# Mutating a helical minibinder against a phasin domain

The target was a phasin domain-containing protein from Hyphomicrobiales: MSEPIYQIPNEVRDFAEKSVEQARKAFEGFAGAAHKAIGSVETTTATFQVGAKDVSAKALGYAEANVNAAFDLAQKLLRAKDPQEVLQLQAEYVKSQVEAIQTQAKDLGAALQKATTGK

The starting binder had 86 residues: SKFMLKIIKKIIEDLEKLMEENKDDPDVQTVVKLMMEHAKAVFPLAKENEDDPGSPKDFYIAGQIIKLLINVSVLKFNIEQMKKNQ

Predicted starting complex, target first:
């Protein structure tokens, strides 16, 4: 007799979703602390170029967006109806994220170049 | 950071193993290849920033690694469920 293994058991899914949400909240708190620490560095350590502040803000903003997107995806995947839907969702997500990382990396690289050269 | 670089190297190794172990499943192959592309996009960033732990770029890399870790973990779990269903 085949088991209905195509779906994650409801109890396991609920525990995983709760665990993902708790991790999301912890990362949001960590990101808030990191934003505060970056602001403190910008006021206490030395006069930075405007470009250096721009690089830090961009990197942290992207990090927060990426972490939130990861947890949103995890919740969606845990609610998938069967293993084939999980594979489809993962493929679509990763494809879009590879395109996003290329854009983000170029933006950070340009901001870093501006900060180091003043151009 | 060296820590983030170590994690991304481990992720790439795990994906290579999954690709080899699942040669006969084209849907798994498609997903693993896409995840490998993602990991290989993150790797040079982690290498360039290996000596700057806790920097803003390190947080960016950590966010990318978290996405990869969640995806790989769910994929491993899903593959195990599919094998139990056979």

The site was mostly helical and rich in nonpolar side chains. It also included polar target residues such as N66, Q90, Q97 and Q104, and a loop running from Y6 to P9.

Nothing here was measured: all structures and binding effects were computed. Every mutation was made in the binder, and each mutant was compared with the reference, meaning the best design up to that point. The starting binder, which could not be placed reliably on the target, was the first reference.

## 1. L45A and N78Q

L45A shortened a side chain in binder helix 2, and N78Q lengthened one in helix 3. Neither original residue had dependable contacts. The computed binding call for the pair was a loss, and it was discarded. The mutant's placement was also uncertain, so contacts offered no explanation.

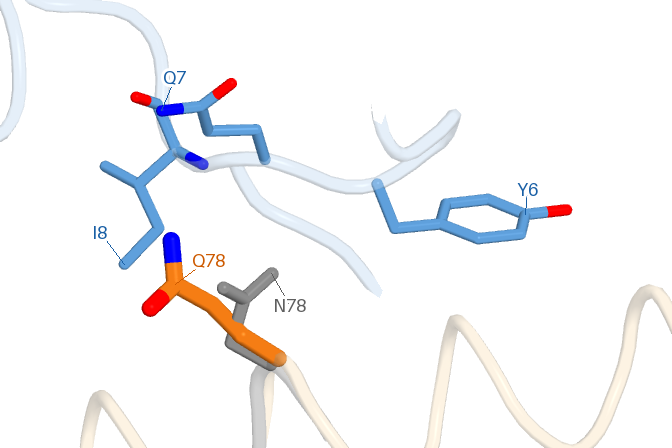
N78Q is shown near target Y6, Q7 and I8, with the old binder laid onto the new pose, the old side chain gray, the new one orange and target residues blue. These views use one predicted model apiece and draw its polar contacts as dashes; the description keeps to bonds found in a majority of the models.

## 2. K57F, Y60F and N85H

These mutations changed three helix 3 residues whose partners were still unknown. When modeled together, they appeared to enhance binding greatly, and the mutant became the reference.

The binder now had a defined pose. F57 lay against target L108 and L112, and F60 against target Y62, I101, Q104 and L108. H85 hydrogen-bonded to the backbone of target I5 and touched I5 and Y6. Removing a charge and a hydroxyl probably suited the greasy patch around L108, although no mutation was tested alone.

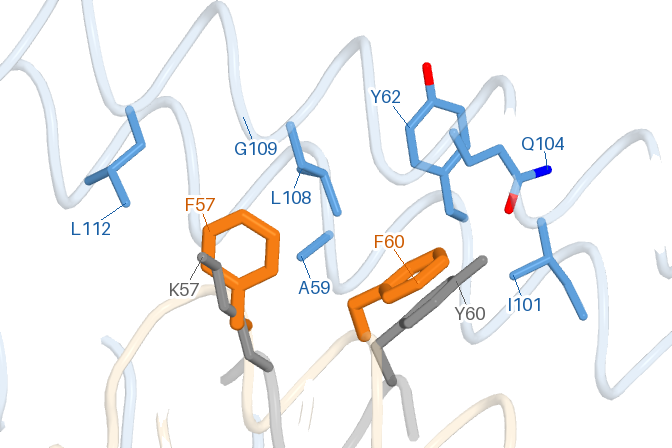
Y60F and K57F are shown with target Y62, I101, Q104, L108 and L112.

## 3. L34M, L45W and F77A

In helix 2, L34 touched target A91, V94 and K95, and L45 touched target A105. In helix 3, F77 met target V12 and F15. Applied to the reference, the three mutations were predicted to disfavor binding and were dropped.

M34 and W45 kept their predecessors' partners, while A77 lost target F15. Removing that aromatic ring may have left a gap, though the bulky tryptophan could also have contributed.

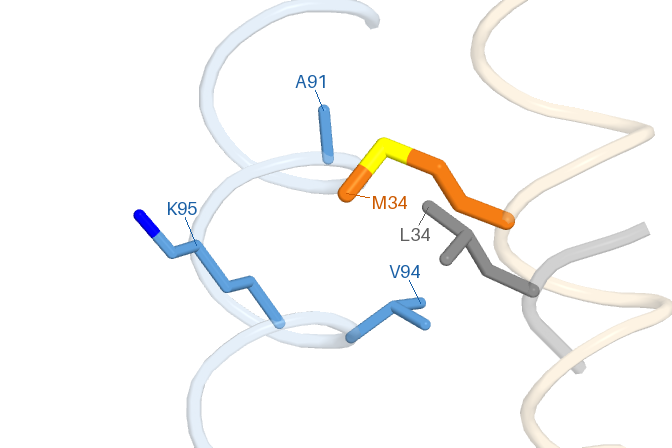
L34M is shown with target A91, V94 and K95.

## 4. L34M, F59L and I66M

L34M returned with two helix 3 mutations. F59 had rested on target A34, S56 and A59, and I66 on target F27 and V67. Incorporating all three was expected to leave affinity about the same, so the reference stayed.

M34 again kept its contacts. L59 touched target A59 and L60, and M66 retained only target V67. These exchanges preserved nonpolar character, which may be why they were tolerated.

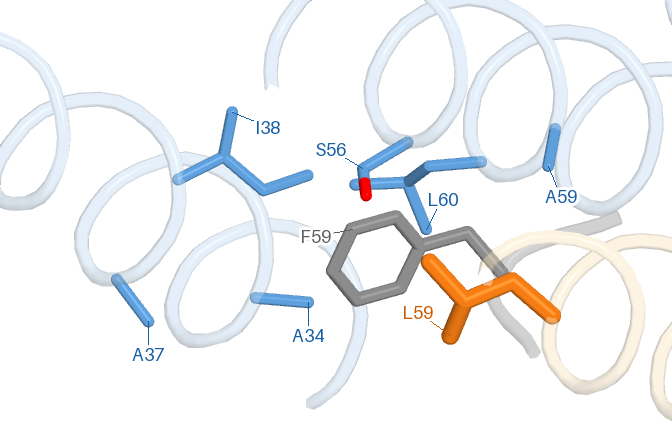
F59L is shown with target A34, I38, S56, A59 and L60.

## 5. I12L, G54D and N71L

Neither I12 in helix 1 nor G54 in a loop had a lasting target contact. N71 in helix 3 touched target Y93 and formed a backbone hydrogen bond with target Q90. The model indicated that the mutations strengthened the interface, and all three were carried forward.

L12 and D54 also made no lasting contact, and L71 kept the same partners. Elsewhere, binder M35, F60 and I70 picked up target V94, A105 and A70, respectively. Leucine favors helices more than asparagine does and may have steadied helix 3, but the contacts did not single out a cause.

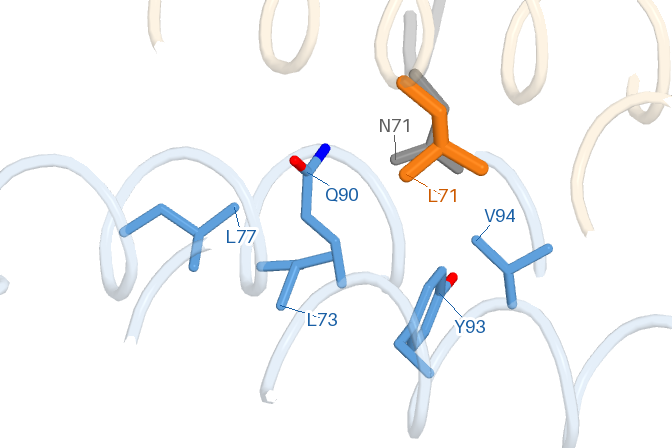
N71L is shown with target L73, L77, Q90, Y93 and V94.

## 6. K67E

This mutation reversed a charge in helix 3, where K67 touched target N66 and A70 and hydrogen-bonded to target Q97. With K67E in place, the binder was predicted to hold the target more tightly, and it became the reference.

E67 kept those partners and added a hydrogen bond to target Y93. Here the gain belonged to a single mutation. A likely reason was that a carboxylate could accept hydrogen bonds from both the tyrosine hydroxyl and the glutamine amide.

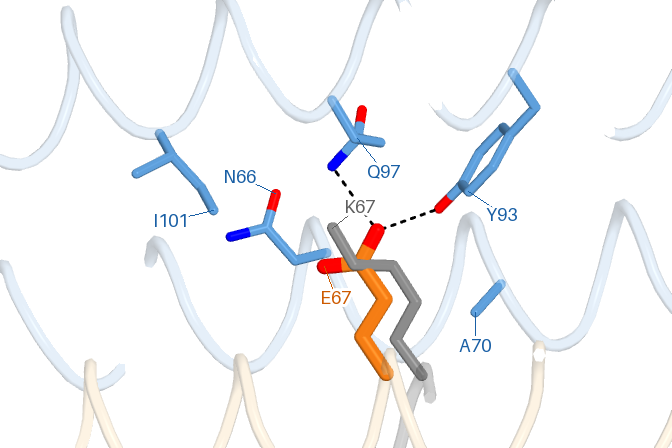
K67E is shown with target N66, A70, Y93 and Q97.

## 7. F59L, F60G and V74I

All three positions lay in helix 3. F59 now touched target A34, I38, S56, A59 and L60; F60 touched target A59, Y62, Q104, A105 and L108; and V74 touched target A74 and L77. The computed binding call was a large loss, and the reference was retained.

The binder could no longer be placed reliably. F59L had been tolerated in mutant 4 and V74I was conservative, so suspicion fell on F60G. Glycine removed a well-surrounded ring and also tends to destabilize helices.

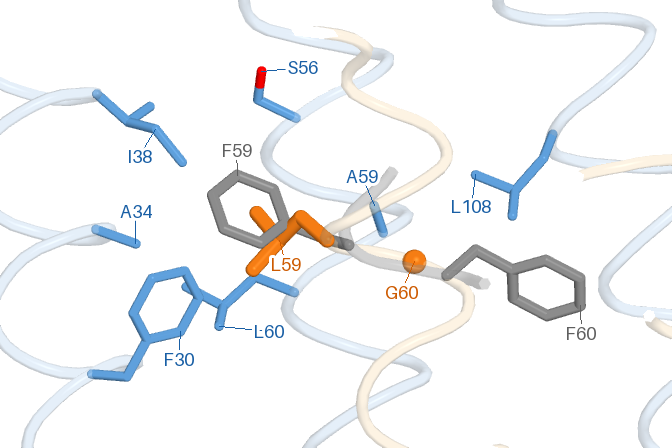
F59L and F60G are shown with target A34, I38, S56, A59, L60 and L108.

## 8. L34N and H38D

These helix 2 mutations replaced L34, which lay on target A91, V94 and K95, and H38, which touched target I101. In the model they appeared to impair binding, and they were set aside.

N34 reached only target V94, and D38 met target V98 instead of I101. Short polar side chains were probably poor covers for this largely nonpolar face.

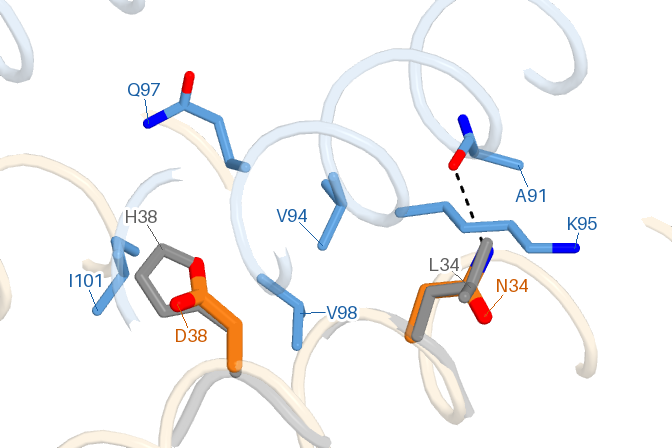
L34N and H38D are shown with target A91, V94, K95, V98 and I101.

## 9. F59Y and Q64R

F59Y added a hydroxyl to the ring lying among target A34, I38, S56, A59 and L60. Q64R lengthened a helix 3 residue that touched only target I101. Applied to the reference, the pair was predicted to favor binding, and both were kept.

Y59 had the same partners as before. R64 retained target I101, reached N66 and hydrogen-bonded to Q97 and Q104, while binder E67 gave up target N66 and Q97. Arginine's reach and hydrogen-bond donors offered a plausible explanation, but its effect was not separated from that of F59Y.

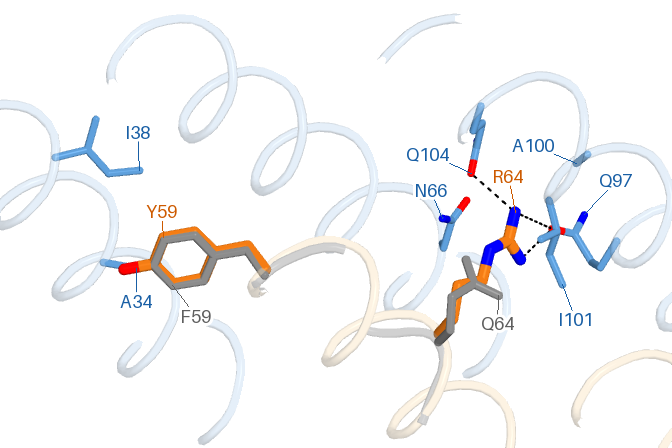
F59Y and Q64R are shown with target A34, I38, N66, Q97, I101 and Q104.

## 10. E37D, N78D and H85L

E37 in helix 2 only grazed target V98. N78 touched target V86, and H85 now hydrogen-bonded to the backbone of target Q7. Incorporating these mutations was not expected to alter affinity appreciably, and none was kept.

D37 remained marginal, and D78 added a hydrogen bond to target Y6. L85 traded the backbone bond for contact with that tyrosine, which binder Q81 lost. Small gains and losses may have canceled.

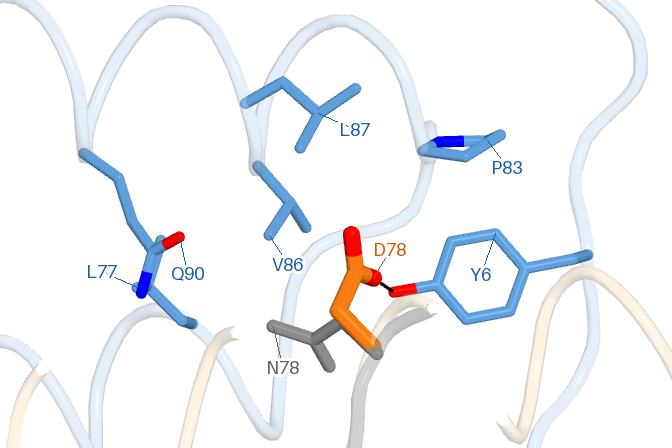
N78D is shown with target Y6, L77, P83, V86 and L87.

## 11. L34D and E67Q

L34D placed a charge where leucine met target A91, V94 and K95. E67Q removed one where glutamate touched target A70 and hydrogen-bonded to Y93. According to the model, the pair greatly weakened the interface, so it was dropped.

D34 retained only target V94, whereas Q67 hydrogen-bonded to both target Y93 and Q97. An acid against a nonpolar surface seemed the likelier problem, though the lost charge at position 67 may also have mattered.

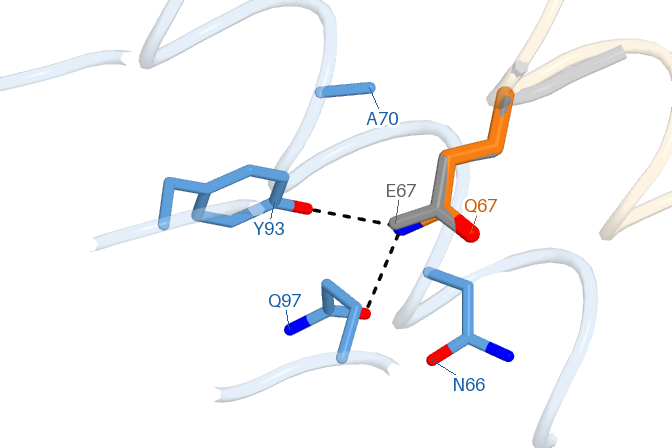
E67Q is shown with target N66, A70, Y93 and Q97.

## 12. V31L, F60V and L71N

V31 in helix 2 touched target L87, Q90 and A91. F60 occupied the patch between target Y62 and L108, and L71, here reverted, met target Q90 and Y93. This mutant was predicted to bind far more loosely and was not carried forward.

V60 touched only target Y62, and L31 lost target L87. N71 added a hydrogen bond to target Q90, yet this did not rescue the design. Valine was probably too short to replace the ring, although the other mutations could have shared the blame.

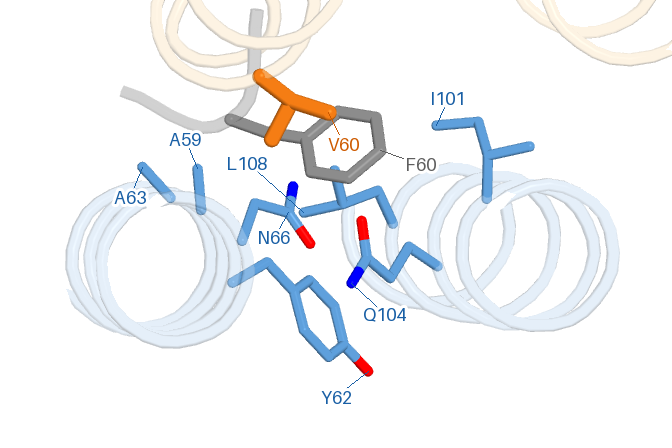
F60V is shown with target A59, Y62, I101, Q104 and L108.

## 13. Y59F, E67R and Q81M

Y59 sat in the patch around target I38 and L60, and E67 hydrogen-bonded to target Y93. Q81, late in helix 3, touched target Y6 and I8. The computed binding call for this trio was a large loss, leaving the reference unchanged.

No trustworthy pose emerged. Phenylalanine had served at position 59 before, making E67R a stronger suspect: it put a positive charge about one helical turn from binder R64. Q81M could not be excluded.

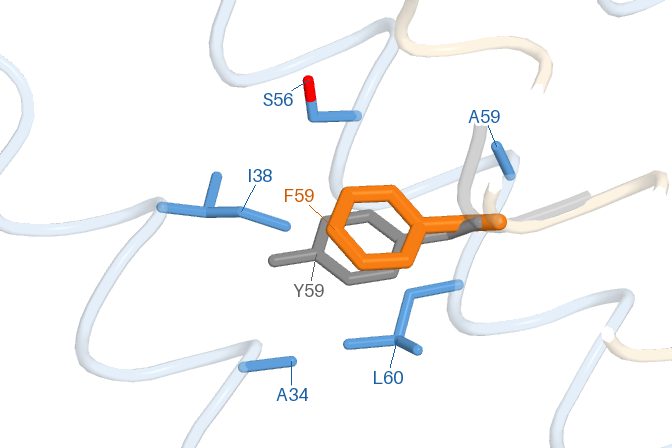
Y59F is shown with target A34, I38, S56, A59 and L60.

## 14. L34Q and V74L

L34 rested on target A91, V94 and K95, and V74 on target A74 and L77. When modeled, the two mutations appeared to leave binding essentially unaffected, and the reference stayed.

Q34 kept target V94 and K95, L74 kept both partners, and binder L71 gained target V94. The larger side chain at position 74 may have offset a cost at position 34.

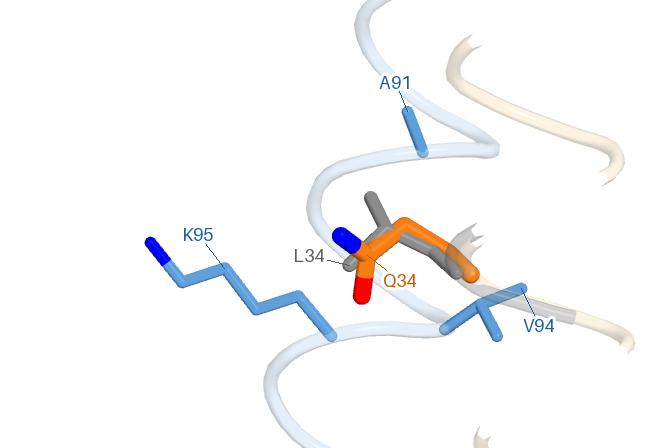
L34Q is shown with target A91, V94 and K95.

## 15. A41L, R64Q and H85S

A41 in helix 2 touched target I101. R64 hydrogen-bonded to target Q97 and Q104, and H85 to the backbone of target Q7. Applied to the reference, these mutations were roughly binding-neutral in the prediction and were not retained.

L41 reached target V98 and Q102, Q64 touched only target I101, and S85 met target Y6. Binder E67 recovered its hydrogen bond to target Q97. That bond and the larger leucine may have compensated, suggesting that arginine was not indispensable.

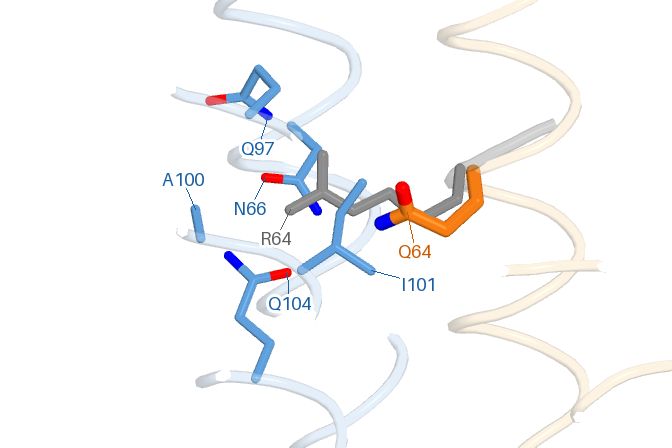
R64Q is shown with target N66, Q97, I101 and Q104.

## 16. F60L, N78T and H85N

F60 contacted target A59, Y62, Q104, A105 and L108. N78 touched target V86, and H85 bonded to the target loop. Incorporating the three mutations was expected to make little difference to affinity, so the reference stood.

L60 retained target Y62, Q104 and L108, while T78 kept target V86 and N85 touched target Y6. Unlike valine, leucine seemed long enough to span most of the patch, implying that nonpolar reach mattered more than aromaticity.

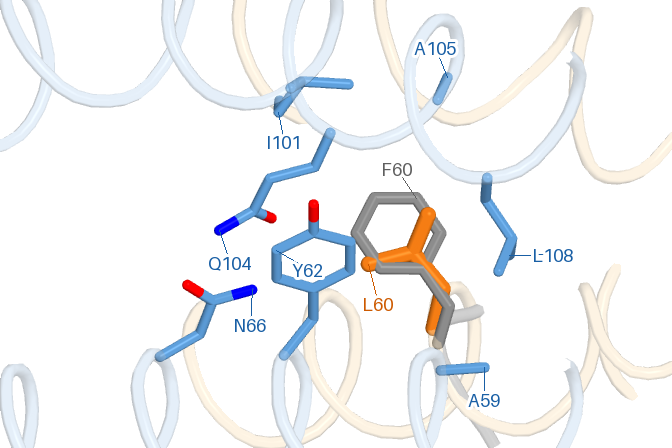
F60L is shown with target Y62, I101, Q104, A105 and L108.

## 17. L34Q

This time the leucine facing target A91, V94 and K95 was changed alone. The model indicated that L34Q weakened the interface, and it was discarded.

Q34 touched target Q90, A91 and V94 but lost K95. Nearby, binder V28, V31 and M35 lost contacts, while D27 and T30 gained some. The polar amide apparently unsettled the seating of helix 2. This supported the idea that V74L had compensated in mutant 14, although V74L was never tested alone.

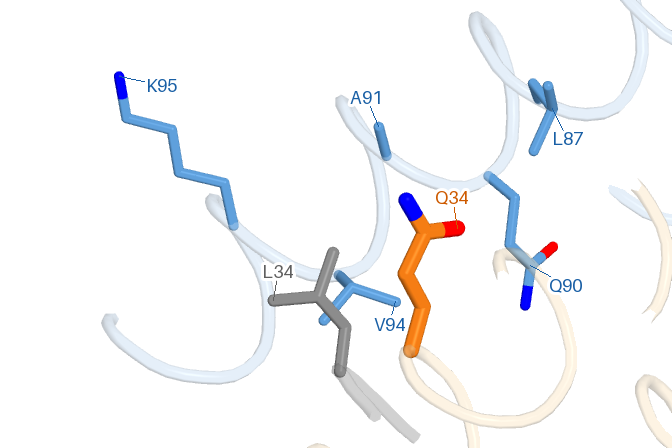
L34Q is shown with target L87, Q90, A91, V94 and K95.

## 18. R64W, L75Y and N78P

In helix 3, R64 touched target N66 and I101 and hydrogen-bonded to Q97 and Q104. L75 brushed target L87 and Q90, and N78 touched target V86. With these mutations, the binder was predicted to hold the target much more loosely, and they were dropped.

W64 kept only target I101, Y75 remained marginal, and P78 touched target L77 and V86. Similar losses at position 64 had been tolerated in mutant 15, so proline disrupting the helix was a plausible cause. The two bulky rings may also have contributed.

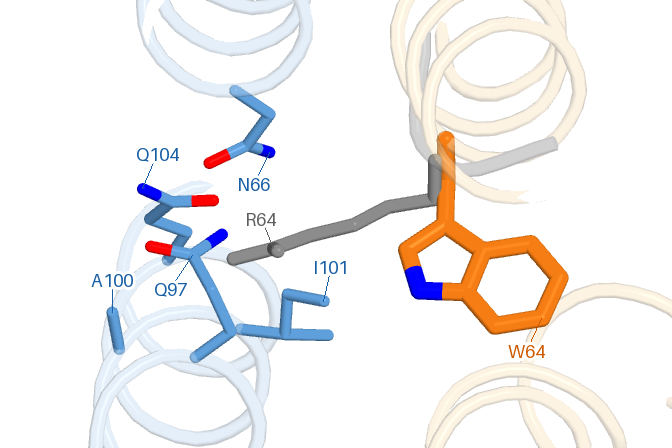
R64W is shown with target N66, Q97, A100, I101 and Q104.

## The resulting design

Mutant 9 was the best overall, with a confidently modeled interface and far better predicted binding than the start. It carried I12L, G54D, K57F, F59Y, Y60F, Q64R, K67E, N71L and N85H.

Its sequence was: SKFMLKIIKKILEDLEKLMEENKDDPDVQTVVKLMMEHAKAVFPLAKENEDDPDSPFDYFIAGRIIELLILVSVLKFNIEQMKKHQ

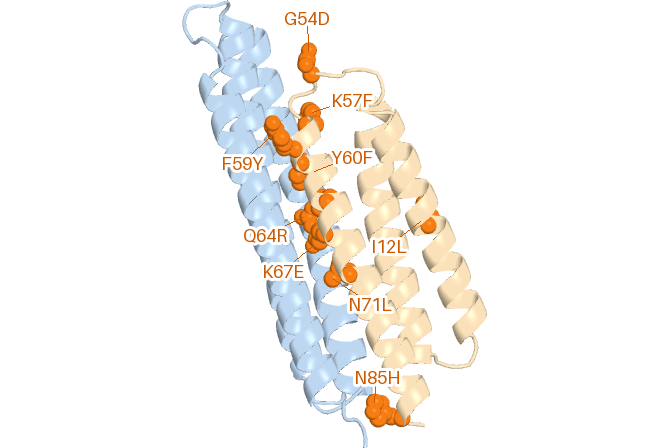
The whole final complex is shown with the target pale blue, the binder pale orange and side chains differing from the start as orange spheres.

## What the predictions favored

The predictions favored a long nonpolar face built from binder helices 2 and 3. At one end, binder F57 and F60 covered the region around target L108, and Y59 lay against target I38 and L60. Position 60 appeared to need phenylalanine or at least leucine. Binder I66, I70, L71, V74 and F77 extended this face along helix 3.

On helix 2, binder V31, L34, M35, H38 and L45 followed the target from L87 to A105. Position 34 preferred leucine, with methionine apparently tolerated.

Polar groups were favored where they had partners. Glutamate at binder position 67, bonded to target Y93, had the clearest support, and arginine at 64 reached target Q97 and Q104. Binder positions 78 and 85 seemed more permissive once the pose was established.

The predictions argued against polar or acidic residues at binder position 34, glycine or valine at 60, a positive charge at 67, alanine at 77 and proline within helix 3. Only L34Q and K67E were tested alone, so the remaining preferences were inferences from combined mutations.